# Mutating a minibinder against an HU family protein

The target is an HU family DNA-binding protein from Nitrospinota.

Target sequence: MIRSDLAEKLALKMNISKLEADRLILTFCEAIEANLKKDGKVAIQGFGSFVLREYSPRTGKKPVSGEEIEIPARRKPAFRPSKELLKLVNNEREPRSLQSSKEVSQGLSISF

Starting binder sequence: SEDELVKFVAKASKKAEALFANMSKEELEEELKKLVKAFKEYAENRKDPKKIAKIGFLIIVILQKLDS

The predicted pose of the binder on its target:
Amino acid sequence: MIRSDLAEKLALKMNISKLEADRLILTFCEAIEANLKKDGKVAIQGFGSFVLREYSPRTGKKPVSGEEIEIPARRKPAFRPSKELLKLVNNEREPRSLQSSKEVSQGLSISF
Amino acid sequence: SEDELVKFVAKASKKAEALFANMSKEELEEELKKLVKAFKEYAENRKDPKKIAKIGFLIIVILQKLDS
Repeated sequence: MIRSDLAEKLALKMNISKLEADRLILTFCEAIEANLKKDGKVAIQGFGSFVLREYSPRTGKKPVSGEEIEIPARRKPAFRPSKELLKLVNNEREPRSLQSSKEVSQGLSISF
Repeated sequence: SEDELVKFVAKASKKAEALFANMSKEELEEELKKLVKAFKEYAENRKDPKKIAKIGFLIIVILQKLDS
């Protein structure tokens, strides 16, 4: 799913313009980038965190010429799921972690 | 770029769909409305980038759940 696909889905579900939905997504992206730049991570309590994973510089070879090149140090974003989320995905969770849809909805609204 | 970040977030949010497994479509849509309202309020004030990020992630998780 790319940004424009996400904006279309948000616009449809919220009955707003695609332009407004796109602005919301851009604001979200800026918030993620700001937190990564400042702290090196963005923690989403109960879900996991976005982190920067660092890869060391190394020497490699071009596939065709065999020429030695230096591969620079690099950073890539990664998502690290929480233990709670991993348990749910792997069917290790308590079957009744959510009791009713009303209680879950209130919990999501409060968990800011 | 923003497109690469969105792709990455979308992949991560798919794993989080399980957290909403017990919510009906109507309940998810109502929660989405609440989250977007809160998102706009925090984004307008630019007060707390961590909350903006958290609310935005939850919006994406719900959108993905509704699409499934």

However plausible they look, all the structures and binding effects here are computed predictions, not measurements.

## Step 1

Problem: The binder's Phe57, in helix 3, rests against target Ile44, Phe47 and Phe50. What happens when we mutate phenylalanine 57 to serine?

Solution: The variant comes out far behind the starting design in the prediction, with no reliable placement on the target. A small, polar serine probably leaves this hydrophobic patch unfilled. The starting design remains our baseline, the best design so far.

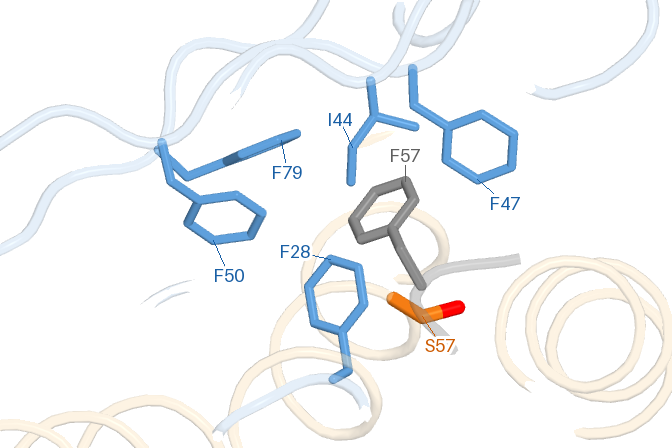
Phenylalanine 57 to serine, with the old side chain in gray, the new one in orange, and target residues including Ile44, Phe47 and Phe50 in blue. Dashes in these pictures mark polar contacts in a single prediction; a bond that most other predictions lack is treated as absent in the text.

## Step 2

Problem: Binder Glu2 lies against target Leu26 and Cys29, and binder Ile60 against target Leu6 and Phe28. What follows from glutamate 2 to leucine with isoleucine 60 to lysine?

Solution: This pair falls far behind in the prediction and is dropped. No trustworthy complex emerges. Burying a lysine charge among hydrophobic side chains is the likelier cause, though neither mutation is tested alone.

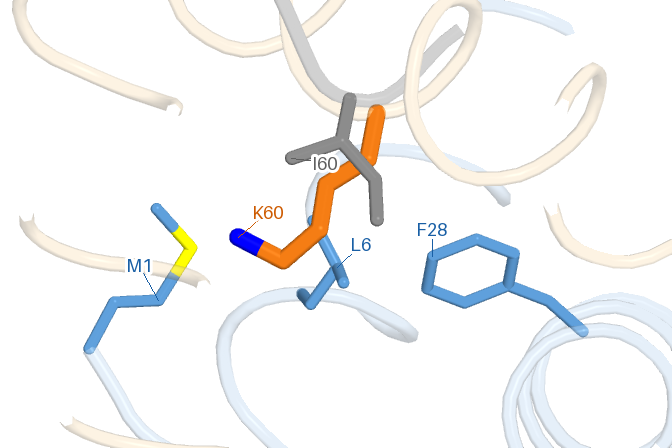
Isoleucine 60 to lysine, overlaid on the baseline's pose, near target Met1, Leu6 and Phe28.

## Step 3

Problem: Binder Ala16 meets target Phe47 and Leu85, while binder Lys54 leans on target Ile44. How does alanine 16 to tyrosine fare alongside lysine 54 to threonine?

Solution: The prediction puts the variant about level with the baseline, which stays. Tyr16 contacts target Phe79 and Leu85. Thr54 touches target Ile44 and Phe112 and hydrogen-bonds to the backbone of Ala43. Losses elsewhere may offset this, including the salt bridge from binder Lys50 to target Asp39.

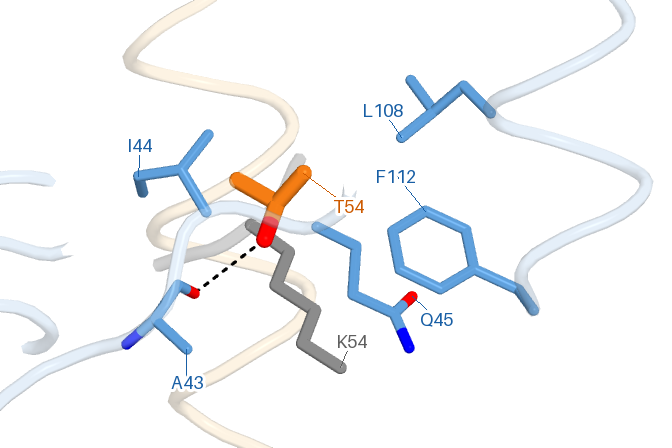
Lysine 54 to threonine, beside target Ala43, Ile44 and Phe112.

## Step 4

Problem: Binder Lys7 touches target Ile2, and binder Pro49 makes a backbone hydrogen bond to target Asn35. What do you expect from lysine 7 to arginine plus proline 49 to asparagine?

Solution: The pair comes out ahead in the prediction, and both mutations enter the baseline. Arg7 only grazes target Met1 and Ile2, while Asn49 keeps the hydrogen bond and adds contact with target Ala31. Elsewhere, binder Asp3 hydrogen-bonds to the backbone of target Arg3, and binder Ala18 reaches target Leu88. The binder may sit more snugly, through either mutation or both.

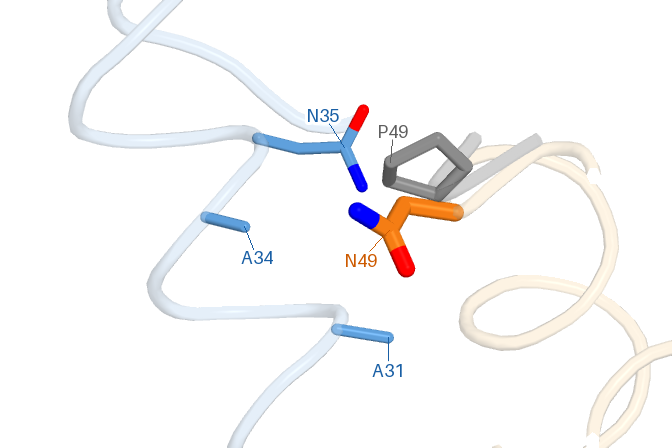
Proline 49 to asparagine, with target Ala31, Ala34 and Asn35.

## Step 5

Problem: In helix 2, binder Lys40 forms a salt bridge with target Glu20 and lies along target Leu24. Where does lysine 40 to phenylalanine leave us?

Solution: About even in the prediction, so lysine stays. The ring retains the Leu24 contact but cannot form the salt bridge. Packing shifts elsewhere, with binder Val36 gaining target Leu24 and binder Ala10 losing target Met1, so gains and losses may cancel.

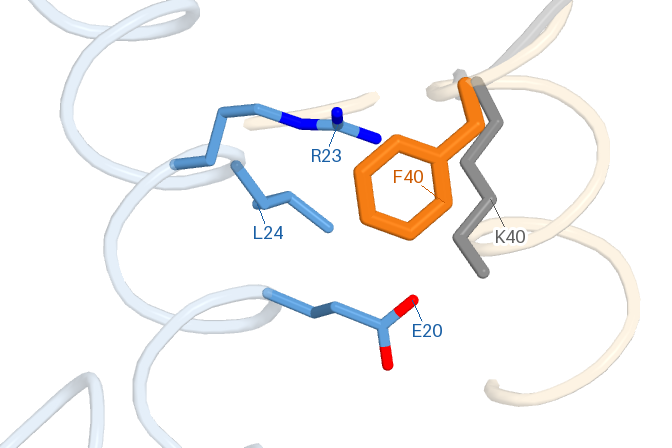
Lysine 40 to phenylalanine, near target Glu20, Arg23 and Leu24.

## Step 6

Problem: In this baseline, binder Phe20 just brushes target Ser101, and binder Leu63 sits against target Leu10 and Lys13. What comes of phenylalanine 20 to tyrosine with leucine 63 to lysine?

Solution: The variant lands far behind in the prediction and is set aside. Its binding geometry is unresolved. Lys63 would bring positive charge to a hydrophobic contact beside target Lys13, a plausible cause, although this step does not separate the mutations.

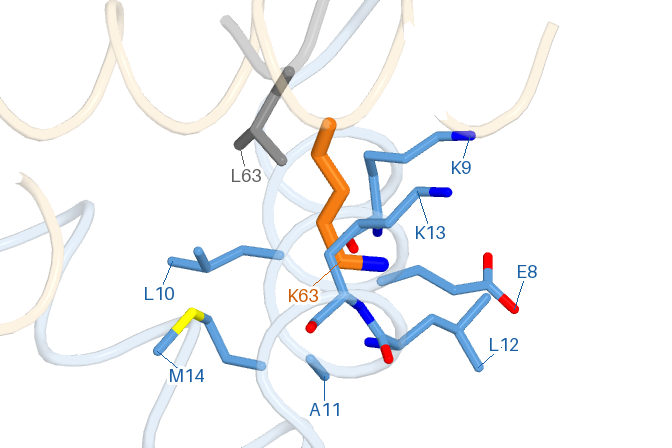
Leucine 63 to lysine, superimposed on the baseline's pose, by target Lys9, Leu10 and Lys13.

## Step 7

Problem: Binder Asn49 touches target Ala31 and makes a backbone hydrogen bond to target Asn35. What does asparagine 49 to lysine do?

Solution: It roughly ties in the prediction, and Asn49 remains. Lysine preserves these interactions and adds target Ala34, while binder Ala10 loses target Met1. The hydrogen bond persists with proline, asparagine and lysine, as befits a backbone interaction.

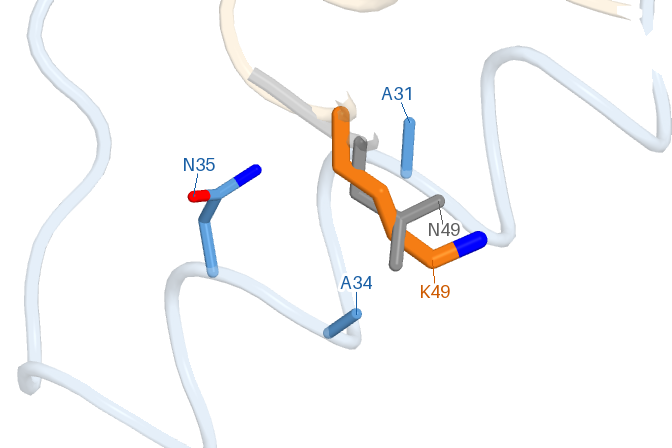
Asparagine 49 to lysine, alongside target Ala31, Ala34 and Asn35.

## Step 8

Problem: In helix 1, binder Val6 nestles against target Ile2, Arg3 and Leu6, and binder Ala12 against target Phe50 and Phe79. How about valine 6 to tyrosine together with alanine 12 to leucine?

Solution: This design comes out behind in the prediction, so the baseline holds. Both new residues keep the old partners, and Tyr6 adds target Cys29. However, binder Glu2 and Leu5 lose Cys29, and Glu2 ends up near the like charges of target Glu30 and Glu33. Extra bulk at either position may nudge the helix out of place.

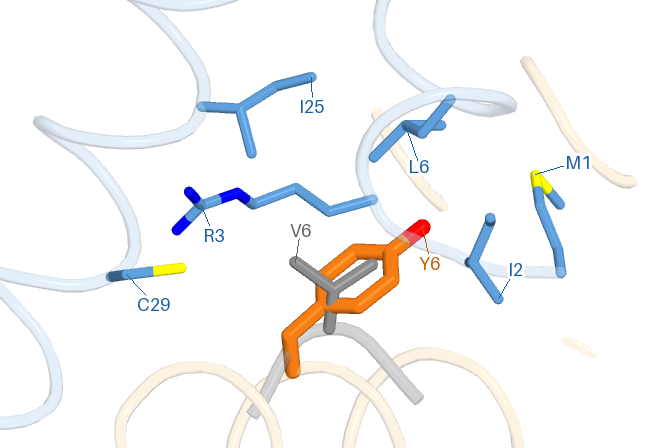
Valine 6 to tyrosine, among target Ile2, Arg3, Leu6 and Cys29.

## Step 9

Problem: Binder Phe8 covers target Phe50, Pro77, Ala78 and Phe79, while binder Leu63 meets target Leu10 and Lys13. What is the effect of phenylalanine 8 to leucine and leucine 63 to phenylalanine?

Solution: The prediction shows little difference, and neither mutation is kept. Leu8 gives up target Phe79, while Phe63 extends to target Leu6 and Lys9. Binder Asp67 no longer packs against Lys9. These hydrophobic exchanges may simply balance.

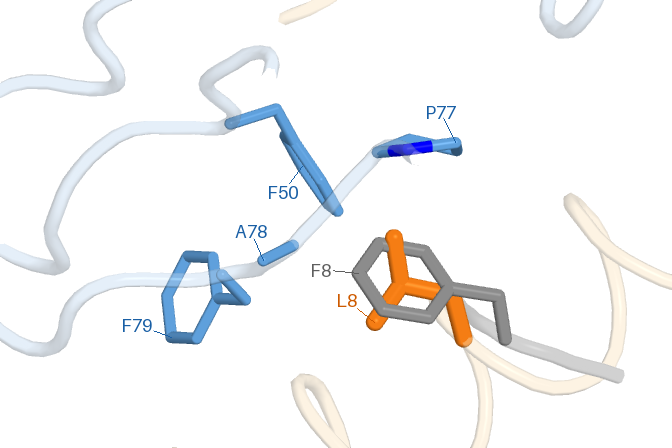
Phenylalanine 8 to leucine, facing target Phe50, Pro77, Ala78 and Phe79.

## Step 10

Problem: Binder Phe8 therefore still lies on target Phe50, Pro77, Ala78 and Phe79. What if the only mutation is phenylalanine 8 to isoleucine?

Solution: Isoleucine comes out ahead in the prediction and joins the baseline. Like leucine, it touches target Phe50, Pro77 and Ala78 but not Phe79. Binder Glu2 gains a salt bridge with target Arg3, while binder Asp3 loses its hydrogen bond there. The compact, branched side chain may fit better, though the contacts alone do not explain the gain.

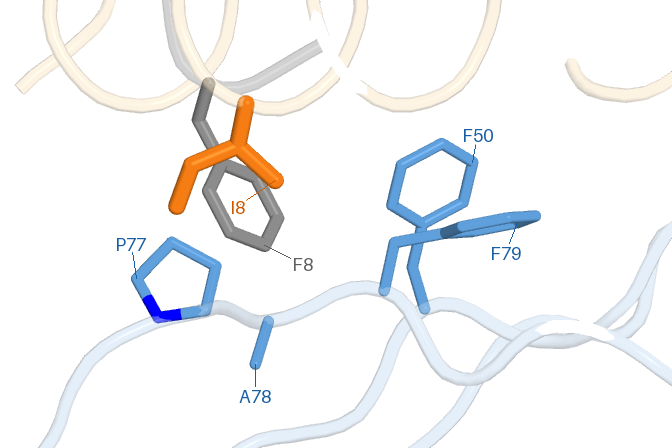
Phenylalanine 8 to isoleucine, against target Phe50, Pro77, Ala78 and Phe79.

## Step 11

Problem: Binder Glu2 now pairs with target Arg3, and binder Leu19 contacts target Phe47 and Arg96. How do glutamate 2 to serine and leucine 19 to lysine fare together?

Solution: They move the design ahead in the prediction, making a new baseline. Ser2 hardly reaches target Arg3. Lys19 lies against target Phe47 and Leu88 and hydrogen-bonds to the backbone of Gly46. Lysine can pack with its carbon chain while bonding through its tip, which may explain the gain, but serine could also contribute.

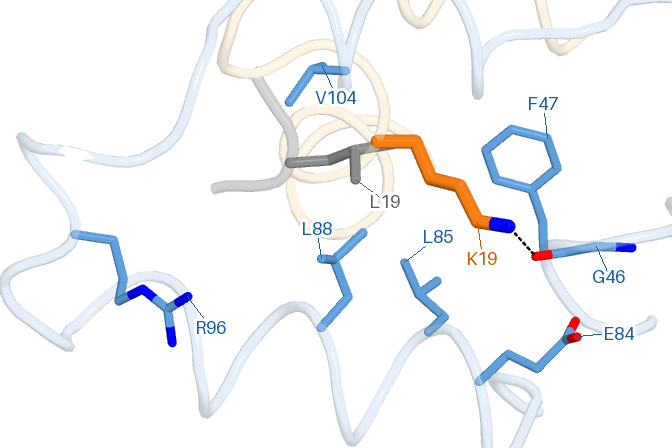
Leucine 19 to lysine, with target Gly46, Phe47, Leu88 and Arg96.

## Step 12

Problem: Binder Lys15 skims target Pro81, Leu85 and Val89, and binder Phe57 sits among target Phe28, Ile44, Phe47 and Phe50. What results from lysine 15 to alanine plus phenylalanine 57 to leucine?

Solution: In the prediction, the pair comes out far behind and is discarded. Ala15 settles on target Leu85. Leu57 keeps target Ile44 and Phe47 but loses Phe28 and Phe50. Leucine may be too small to span this aromatic pocket, although a cost from Ala15 cannot be excluded.

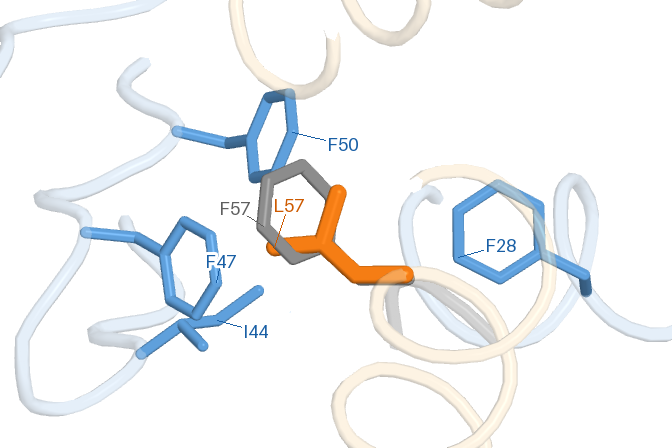
Phenylalanine 57 to leucine, amid target Phe28, Ile44, Phe47 and Phe50.

## Step 13

Problem: Binder Ala10 touches target Met1, and binder Phe20 now rests on target Phe47. Where would you place alanine 10 to valine with phenylalanine 20 to tyrosine?

Solution: The variant comes out about level in the prediction, leaving the baseline unchanged. Val10 keeps Met1, Tyr20 only glances off Phe47, and binder Lys50 regains its salt bridge with target Asp39. Tolerance of Tyr20 here points toward Lys63 as the trouble in step 6.

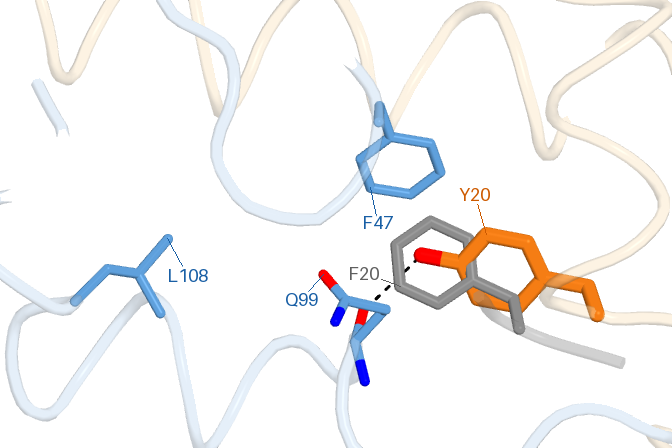
Phenylalanine 20 to tyrosine, near target Phe47, Gln99 and Leu108.

## Step 14

Problem: Binder Lys54 and Phe57 share target Ile44, and Phe57 also meets target Phe28, Phe47 and Phe50. What happens with lysine 54 to tyrosine and phenylalanine 57 to methionine?

Solution: The prediction leaves this variant far behind, without a dependable bound structure, and the baseline stands. Flexible methionine may be a poor substitute for a flat ring, consistent with the serine and leucine variants. The bulky Tyr54 could also interfere.

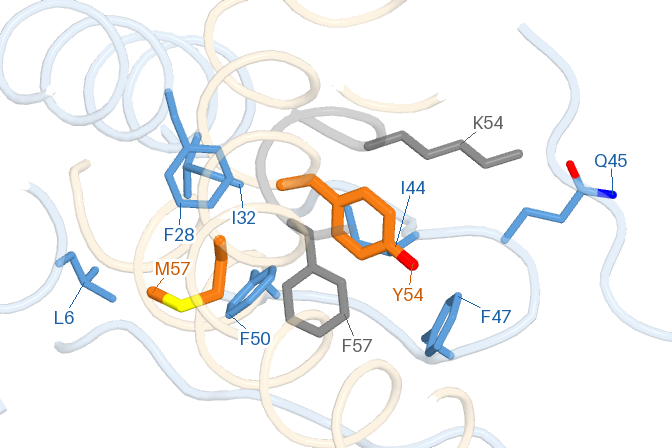
Phenylalanine 57 to methionine and lysine 54 to tyrosine, overlaid on the baseline's pose, with target Phe28, Ile44, Phe47 and Phe50.

## Step 15

Problem: Binder Lys40 still pairs with target Glu20 and touches target Leu24. How does lysine 40 to arginine compare?

Solution: The two run about even in the prediction, so Lys40 is retained. Arg40 keeps the salt bridge but loses the Leu24 contact. Since phenylalanine also changes little, neither interaction seems decisive by itself.

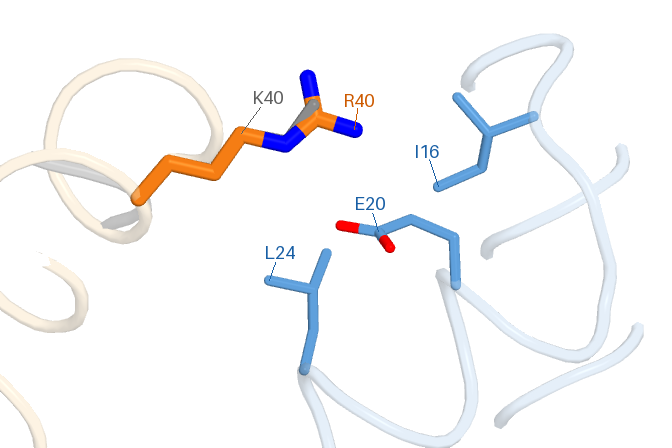
Lysine 40 to arginine, beside target Ile16, Glu20 and Leu24.

## Step 16

Problem: Binder Ala16 lies against target Phe47, and binder Lys25 sits near the like charge of target Lys13. What do alanine 16 to arginine and lysine 25 to tryptophan bring?

Solution: Together they come out far behind in the prediction, and neither is kept. Arg16 makes only marginal contact with target Phe47 and Leu85, and Trp25 finds no lasting partner. Binder Lys19 loses its bond to target Gly46, and binder Ala12 loses target Phe50, though binder Glu29 gains a salt bridge with target Lys13. Because tyrosine is tolerated at position 16 in step 3, arginine's charge is a likelier problem than its size, but Trp25 may share the blame.

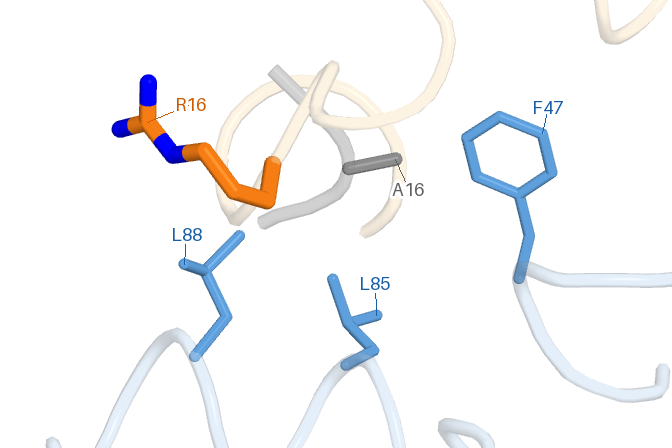
Alanine 16 to arginine, by target Phe47, Leu85 and Leu88.

## Step 17

Problem: Binder Ala18 contacts target Leu88, and binder Gln64 contacts target Met1. What should we expect from alanine 18 to proline with glutamine 64 to leucine?

Solution: The result is a near tie in the prediction, and the baseline stays. Each new residue keeps its predecessor's partner. Packing shifts elsewhere, with binder Asp3 gaining target Ile2 and binder Leu32 losing target Lys13, apparently to little net effect.

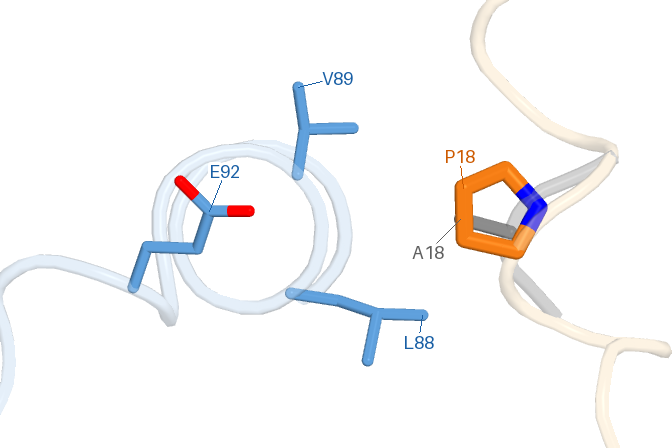
Alanine 18 to proline, near target Leu88, Val89 and Glu92.

## What this target wants from a binder

The best design is the baseline from step 11, which comes out far ahead of the start in the prediction. It carries glutamate 2 to serine, lysine 7 to arginine, phenylalanine 8 to isoleucine, leucine 19 to lysine and proline 49 to asparagine.

Final binder sequence: SSDELVRIVAKASKKAEAKFANMSKEELEEELKKLVKAFKEYAENRKDNKKIAKIGFLIIVILQKLDS

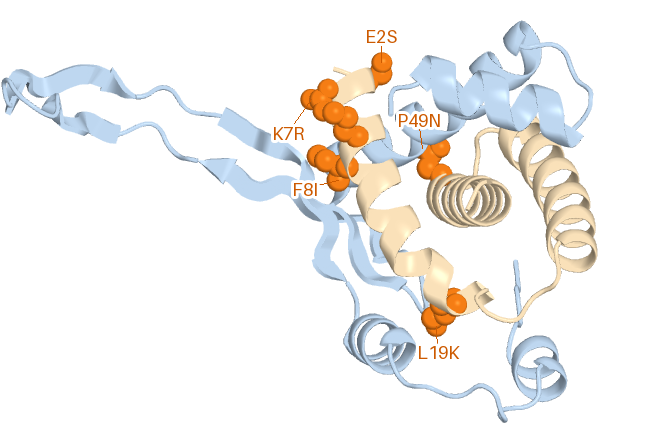
The final complex, with the target in pale blue, the binder in pale orange and the mutated side chains as orange spheres.

The predictions favor a hydrophobic face built around binder Phe57, whose ring meets target Phe28, Ile44, Phe47 and Phe50. Every variant lacking it falls far behind. Along the same helix, they favor nonpolar side chains at binder positions 60 and 63, facing target Leu6, Phe28 and Leu10.

On binder helix 1, they favor isoleucine over phenylalanine at position 8. Paired mutations suggest compact residues at positions 6 and 12, and a lysine at 19 that packs against target Phe47 while reaching the backbone of Gly46. Binder positions 40 and 49 appear more permissive.

The changes to avoid, according to the predictions, are removing the binder's ring at 57, enlarging positions 6 and 12 together, and probably placing positive charge at 16, 60 or 63, where the target offers hydrophobic contacts.